Scientist: The target is 2-oxo-4-hydroxy-4-carboxy-5-ureidoimidazoline decarboxylase from an Acidobacteriota bacterium.

Target sequence: MERVRADAVSADEARALLRSCCGSSRWVDGMMAARPFVTHQGLLEAAQAAFQDFEPADWLEAFRHHPKIGDRDALRAKFADTRHLAAQEQAGVGDASNEMLAALAVENERYHQKFGYIFIVCATGLTAGQMLGMIRARQPNDPATELRTAASEQVKITALRLRGLGE

Starting minibinder: MSYDFLSDEEKEELVDELVAELNKNEGEEPLSLDEEERKIMKQLINFLYYNLQGDEEAFFGYLFEFLRGIKRRRRRR

Predicted starting complex, target first:
């Protein structure tokens, strides 16, 4: 059985790791109550269960998560490892055009003005064009429908972040 | 209510670092962002970091692609 990192550290460290995956206090408290997770599958099942009784305010709290300064240091180390991306020139292929990325920023601002939170999408595996298509398709949603959609995406994001912890 | 993961100053610093790295690798014609381009970069950082956290290579890839796109547009003008 693969050891779960959140089981192997102190309670304070476990809480911090879990909060980096989802910023909702209700979710983090639910996860701490479910420790030990024993297996990676148990961790992911506990994560799903911890969302079960969320109210709208719990989702909005999750969407407001801010990484700590320590996360910035890890990002800078990864930046050094990706210097080749600065030098790469691909024919302006795919969906990552300058115009497309600028449109994404504009659409995110418009989305925030309408719904009161940043556009939430699990973007891993998506192109910029796919993200842009999704935000445009979701702009017309009524607030209740969009909160449910954003919540579904937050669940995917949290699962992905938890997978990063287990490695 | 703010959804920024970094302060404005921290975002400015990251933008400066990305531009400096691009200029180091490109060499002959340094990129300098105008005020609107910097604003868009900061907006992208905020959006992409939340939604791509866990895939930092994609995060930086998009940001560098945006910067390279600015250079390409300026060459066509």
């Amino acid at each position: 059985m693969e050891r779960v990192r959140a089981d192997a550290v102190s309670a304070d460290e476990a809480r911090a790791l879990l909060r980096s995956c989802c910023g909702s206090s209700r979710w983090v408290d639910g996860m701490m109550a479910a420790r030990p997770f024993v297996t990676h599958q148990g961790l992911l099942e506990a994560a799903q269960a911890a969302f079960q009784d969320f109210e709208p305010a719990d989702w909005l709290e999750a969407f407001r998560h801010h990484p700590k300064i320590g996360d910035r240091d890890a990002l800078r180390a990864k930046f050094a490892d990706t210097r080749h991306l600065a030098a790469q020139e691909q024919a302006g292929v795919g969906d990552a055009s300058n115009e497309m990325l600028a449109a994404l920023a504009v659409e995110n601002e418009r989305y925030h003005q309408k719904f009161g939170y940043i556009f939430i999408v699990c973007a891993t595996g998506l192109t910029a064009g796919q993200m842009l298509g999704m935000i445009r398709a979701r702009q017309p949603n009524d607030p209740a429908t969009e909160l449910r959609t954003a919540a579904s995406e937050q669940v995917k994001i949290t699962a992905l972040r938890l997978r990063g912890l287990g490695e | 209510m703010s959804y920024d993961f970094l302060s404005d100053e921290e975002k400015e610093e990251l933008v400066d670092e990305l531009v400096a790295e691009l200029n180091k690798n490109e060499g002959e014609e340094p990129l300098s962002l105008d005020e609107e381009e910097r604003k868009i970069m900061k907006q992208l950082i905020n959006f992409l970091y939340y939604n791509l956290q866990g895939d930092e290579e994609a995060f930086f890839g998009y940001l560098f692609e945006f910067l390279r796109g600015i250079k390409r547009r300026r060459r066509r003008r």

Colleague: All structures and binding outcomes here are computed predictions rather than measurements.

Scientist: What does L22F do? Binder L22, in helix 1, only grazes target A86.

Colleague: Predicted binding is essentially unchanged, so the starting design remains the current lead. The ring finds no lasting partner, suggesting extra bulk adds little here.

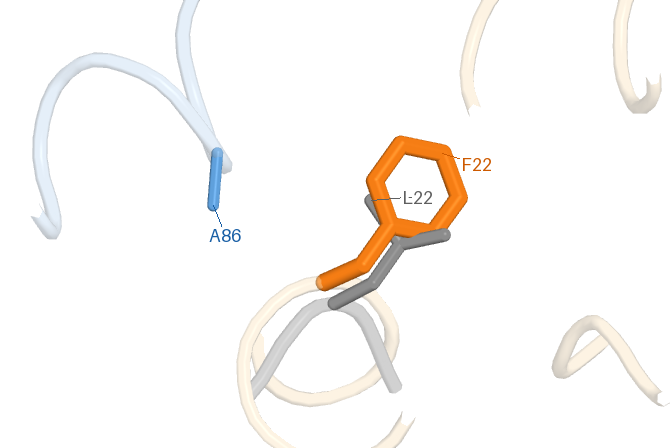
L22F near target A86, with the old side chain gray, the new one orange and target residues blue. Dashes in these pictures mark polar contacts in a single prediction; the text follows the consensus of the predictions, so the two can differ.

Scientist: And L22K/F66I? Besides L22's light contact, binder F66 in helix 3 rests against target N98, L101 and A102.

Colleague: The pair is predicted to impair binding. K22 has no steady contact, while I66 keeps only target L101 and loses a backbone hydrogen bond to N98. Isoleucine may cover this patch less well than a ring, though neither mutation is isolated.

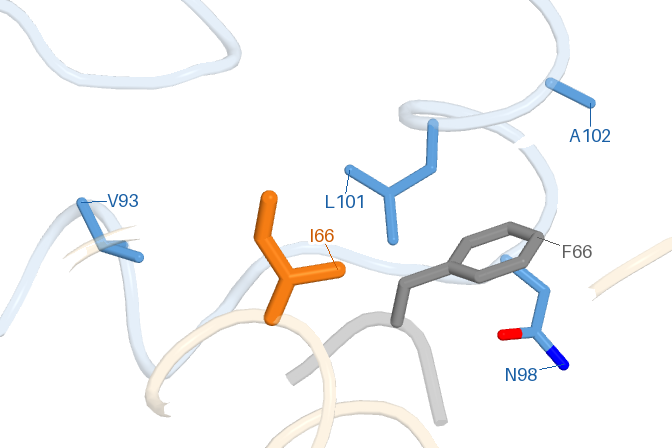
F66I beside target N98, L101 and A102.

Scientist: What about E10I/D55S/E56L? Binder E10 brushes target R72, D55 has no stable partner, and E56 lies against target K78.

Colleague: Predicted affinity stays about level, and the mutations are dropped. I10 meets target R72, S55 skims I69, and L56 reaches I69, A74, L75 and K78. Contacts lost by binder M1 and Y50 may offset those gains.

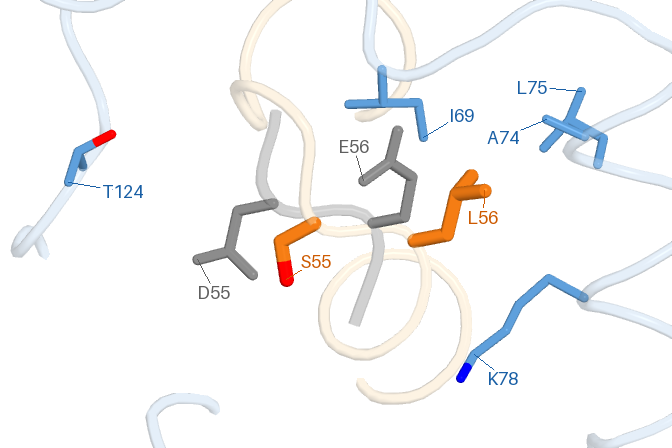
E56L and D55S with target I69, A74, L75 and K78.

Scientist: How does Q43F/F66Y fare? Binder Q43, in helix 2, grazes target A105 and E109, and F66 covers the N98 patch.

Colleague: It outperforms in silico and becomes the current lead. F43 settles against target L104, A105 and N108, while Y66 retains N98 and L101. A ring probably suits the largely nonpolar surface facing position 43, but either mutation could contribute.

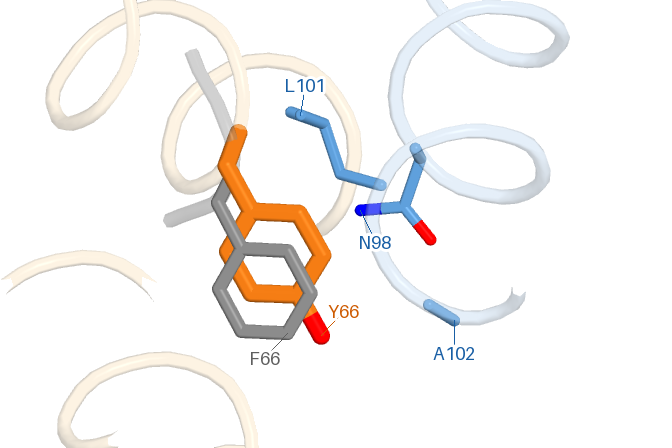
F66Y with target N98, L101 and A102.

Scientist: Then F60V? Binder F60, in helix 3, contacts target L75, K78, F79 and T82.

Colleague: Predicted affinity decreases. Valine keeps the other partners but loses target L75, so this hydrophobic site seems to need phenylalanine's reach.

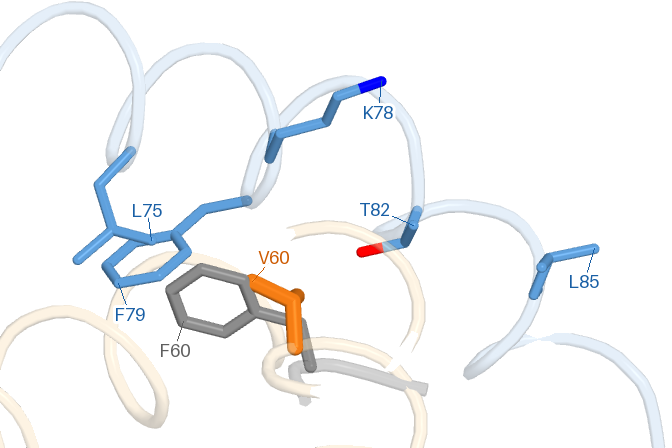
F60V among target L75, K78, F79 and T82.

Scientist: What happens with E21V/Y50L? Binder E21 lies against target F79 and R83. Binder Y50 nestles among target F63, I118, I120 and I157, hydrogen-bonding to Q154 and the A62 backbone.

Colleague: Predicted binding is reduced. V21 makes only glancing contacts. L50 meets target H66 and I118 and keeps a backbone bond to R161, but loses the Q154 and A62 bonds. Leucine probably cannot replace tyrosine's ring and hydroxyl, although E21V may share the cost.

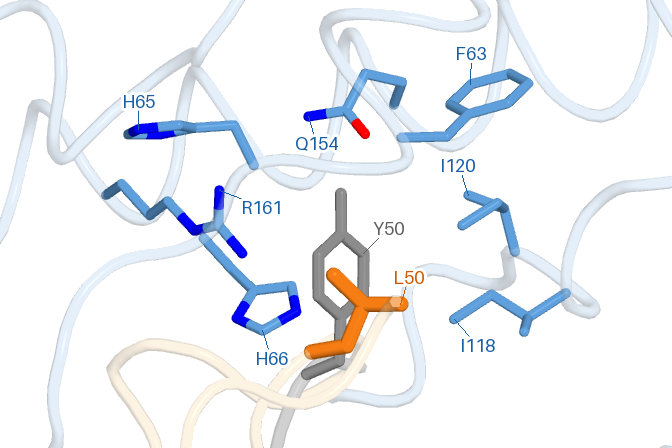
Y50L with target F63, H66, I118, I120 and Q154.

Scientist: And E17D/L18F in helix 1? Binder E17 forms a salt bridge with target R76, and L18 touches target F79.

Colleague: Predicted binding hardly moves, so the current lead stays. D17 bridges to both target R72 and R76, and F18 still meets F79. Each mutation preserves the chemical character, which may explain the tolerance.

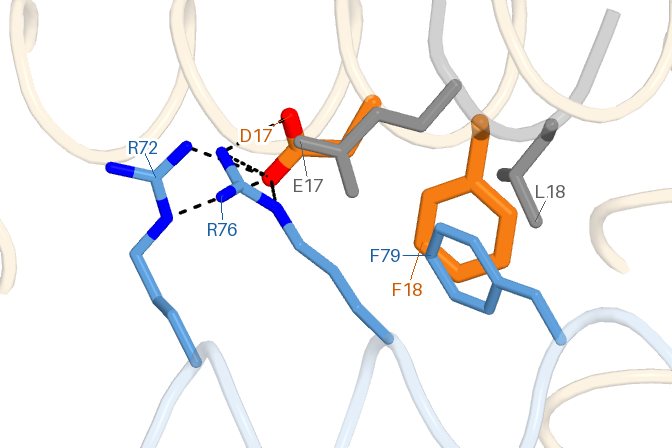
E17D and L18F facing target R72, R76 and F79.

Scientist: What of the loop mutations F5V/Q53P? Binder F5 contacts target H66 and I118, and Q53 hydrogen-bonds to target R161.

Colleague: Predicted affinity increases, and both are carried forward. V5 merely brushes target H66, while P53 sits against I157, L160 and R161. Proline may add nonpolar contact and stiffen the loop, though its share cannot be separated.

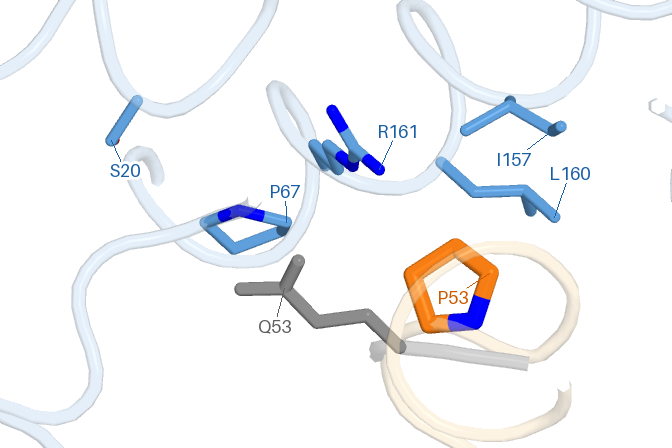
Q53P beside target I157, L160 and R161.

Scientist: How about N51R/E56H/R68Y? Binder N51 hydrogen-bonds to the target backbone at F119 and V121, and R68 does so at L85 and Q88. E56 touches target K78.

Colleague: Predicted binding is about the same, and none is kept. The binder shifts on the target. R51 retains the F119 bond, H56 bonds to the backbone of target I69, and Y68 meets R83, A86 and A87. New contacts may simply balance lost ones.

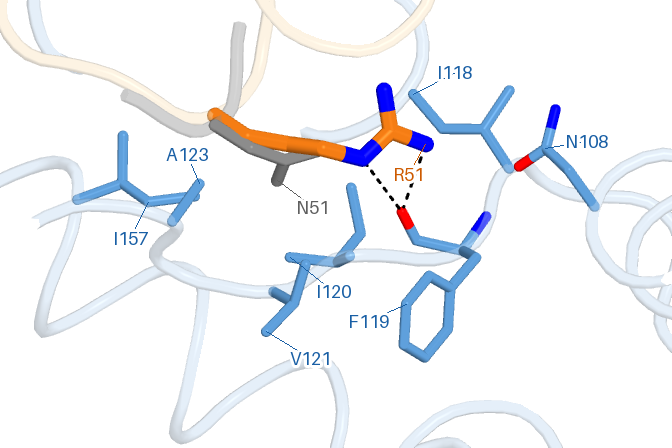
N51R near target F119, V121 and A123.

Scientist: And N25W/R68N? Binder N25, in a loop, skims target A86 and A87, while R68 has those backbone bonds.

Colleague: The pair ties in silico, leaving the current lead in place. W25 leans on target R83, and N68 has no steady partner. The arginine's bonds may be dispensable, or compensated by the new contacts.

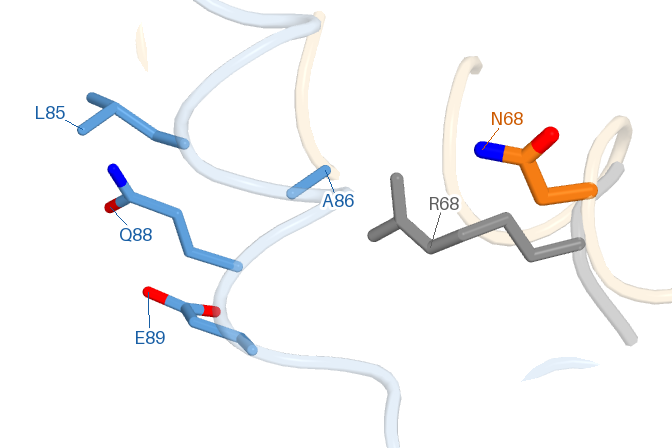
R68N near target L85, A86 and Q88.

Scientist: What does E56A/Y62L/R73Q do in helix 3? Binder E56 touches target K78, and R73 hydrogen-bonds to target N98. Binder Y62 contacts target L101, A128 and M131 and bonds to the L126 backbone.

Colleague: It is predicted to improve binding and becomes the current lead. A56 keeps target K78, while L62 and Q73 make only faint contacts. These local changes do not explain the result, though binder Y3 gains contact with target F63, R64 and Y117.

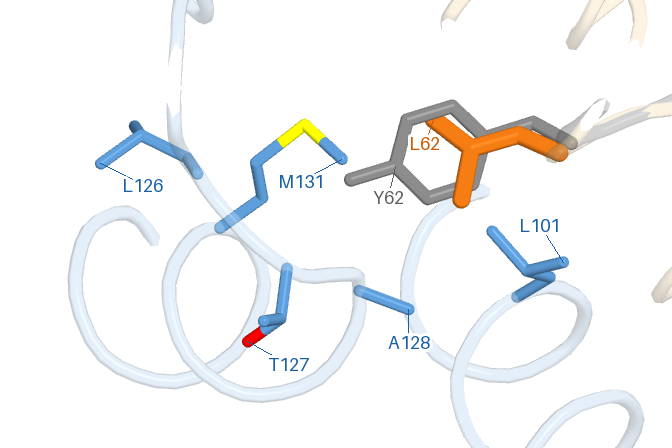
Y62L with target L101, L126, A128 and M131.

Scientist: Next is E13K/E57N/L62F. Binder E13 forms a salt bridge with target R76, E57 touches target L85, and L62 grazes the A128 patch.

Colleague: Predicted affinity is roughly unchanged, so these are set aside. F62 rests on target T127, A128 and M131, but K13 puts positive charge near R72 and R76, and N57 loosens from L85. The effects may cancel.

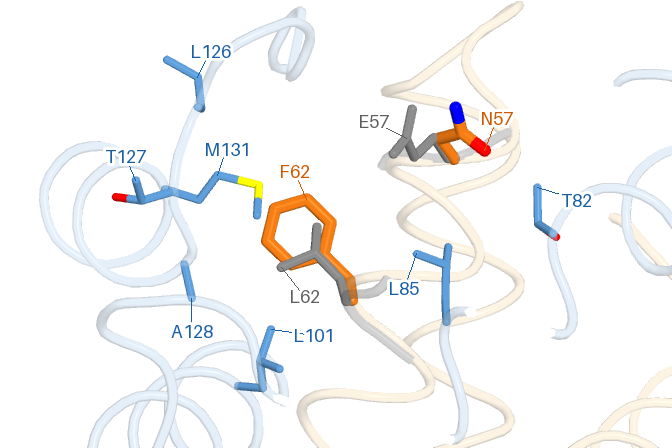
L62F and E57N with target L85, T127, A128 and M131.

Scientist: And M1I/F43H/E65W? Binder M1 brushes target H112, F43 covers target L104, A105 and N108, and E65 hydrogen-bonds to target S97.

Colleague: That combination underperforms in silico. I1 skims target R64, W65 meets Q90 and V93, and H43 touches A105 and E109, leaving L104 and N108. A more polar ring at 43 may be the cost, but the other mutations cloud that inference.

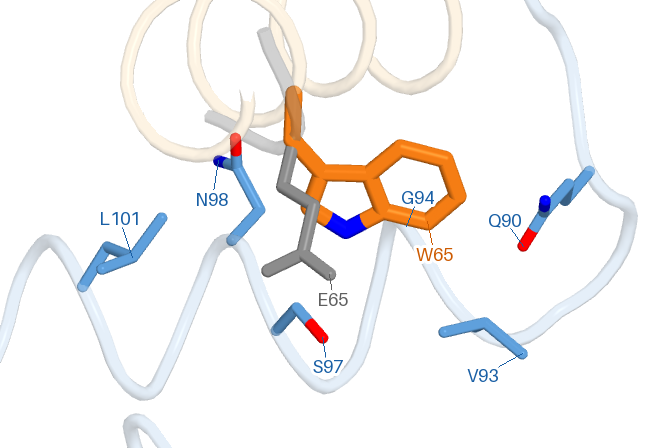
E65W near target Q90, V93 and S97.

Scientist: What about V5L/E10D? In the current lead, V5 touches target H65 and E10 forms a salt bridge with target R72.

Colleague: Predicted binding holds steady, and neither is adopted. L5 moves to target H66 and D10 preserves the bridge, so these conservative swaps seem tolerated.

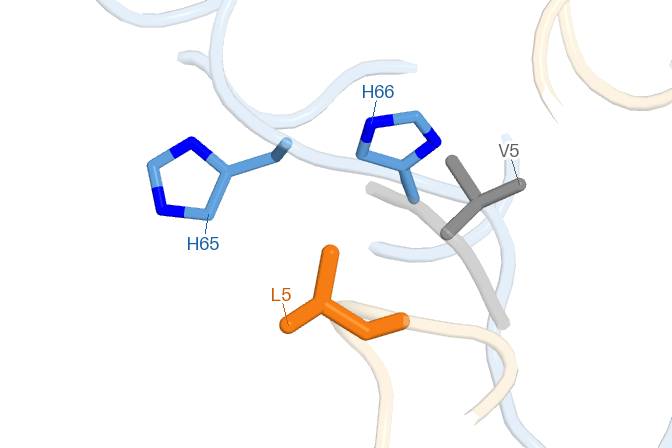
V5L beside target H65 and H66.

Scientist: How does a round with L14A/E21Y turn out? Binder L14 grazes target L75, and E21 lies along target F79 and R83.

Colleague: Predicted affinity decreases sharply. A14 only skims target F79. Y21 bonds to the R83 backbone but leaves F79, and binder E10 loses its salt bridge. Removing an acid near target R83 may hurt, and alanine may support helix 1 less well against the rest of the binder; the two effects are not separated.

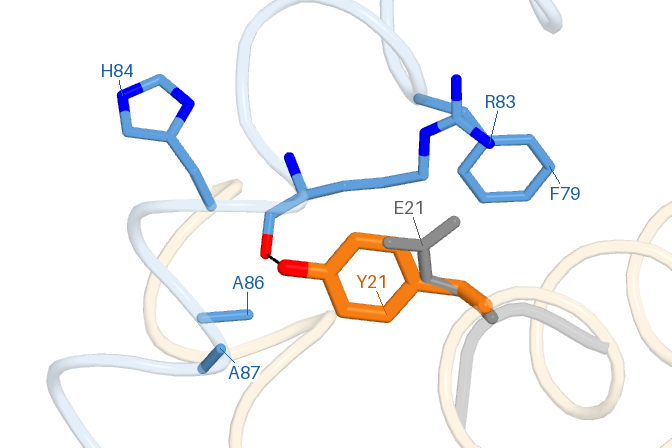
E21Y with target F79 and R83.

Scientist: And L6F? Binder L6, in the opening loop, lightly contacts target L75.

Colleague: Predicted binding is improved, making this the current lead. F6 lies against target R72, plausibly because an aromatic face suits arginine's flat, charged group. Binder E21 also gains a salt bridge with target R83.

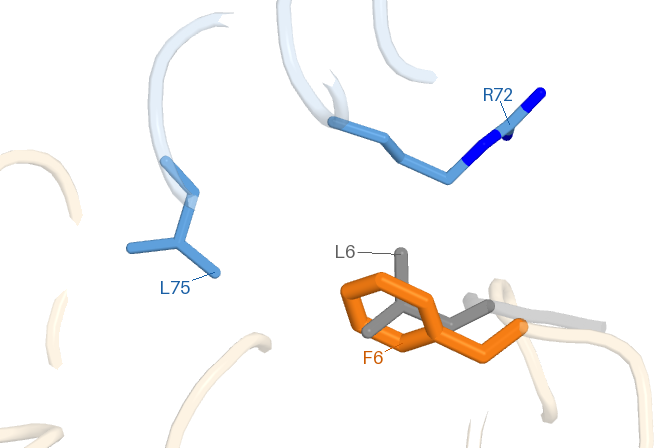
L6F near target R72 and L75.

Scientist: What about Y49V/R75H? Binder Y49, in helix 2, spans target H65, P67 and L75, while binder R75 has no stable target contact.

Colleague: The pair is predicted to impair binding. V49 keeps only target P67, and H75 remains without a partner. Losing tyrosine's broad surface is the likelier cause.

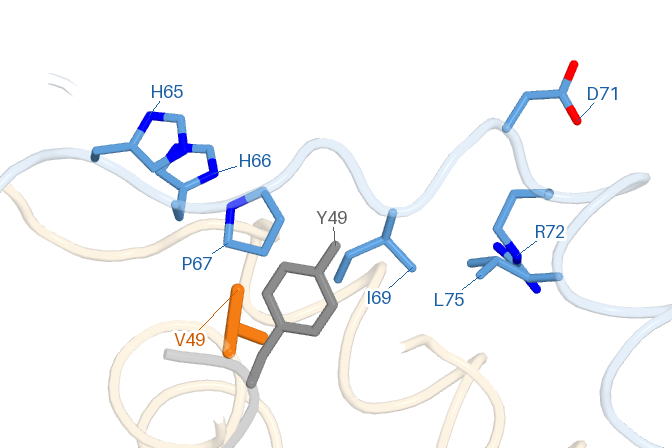
Y49V among target H65, P67 and L75.

Scientist: Which design is best overall?

Colleague: The one carrying F5V/L6F/Q43F/Q53P/E56A/Y62L/F66Y/R73Q. It far outperforms the start in silico, with a confidently predicted interface.

Its sequence: MSYDVFSDEEKEELVDELVAELNKNEGEEPLSLDEEERKIMKFLINFLYYNLPGDAEAFFGLLFEYLRGIKRQRRRR

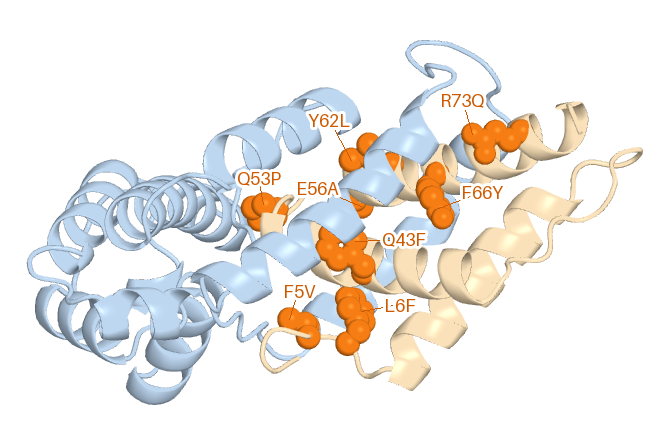
The final complex, with the target pale blue, the binder pale orange and side chains that differ from the start as orange spheres.

Scientist: So what does this target want from a binder?

Colleague: The predictions favor aromatic side chains across several patches. Single mutations support binder F6 against target R72, and F60 against target L75 and F79. Combined mutations suggest keeping F43 by target L104, Y49 by P67, Y50 by I120 and Q154, a ring at 66 by L101, and proline at 53 by L160. Binder Y3, F47 and F64 also carry contacts but remain untested, while N51 bonds to the target backbone.

Along helix 1, the predictions are consistent with acids at 17 and 21 facing target R76 and R83. They argue against shrinking the rings at binder positions 49, 50, 60 or 66 to aliphatic side chains, and most strongly against pairing L14A with E21Y. Added bulk or extra contacts alone do not reliably raise predicted affinity.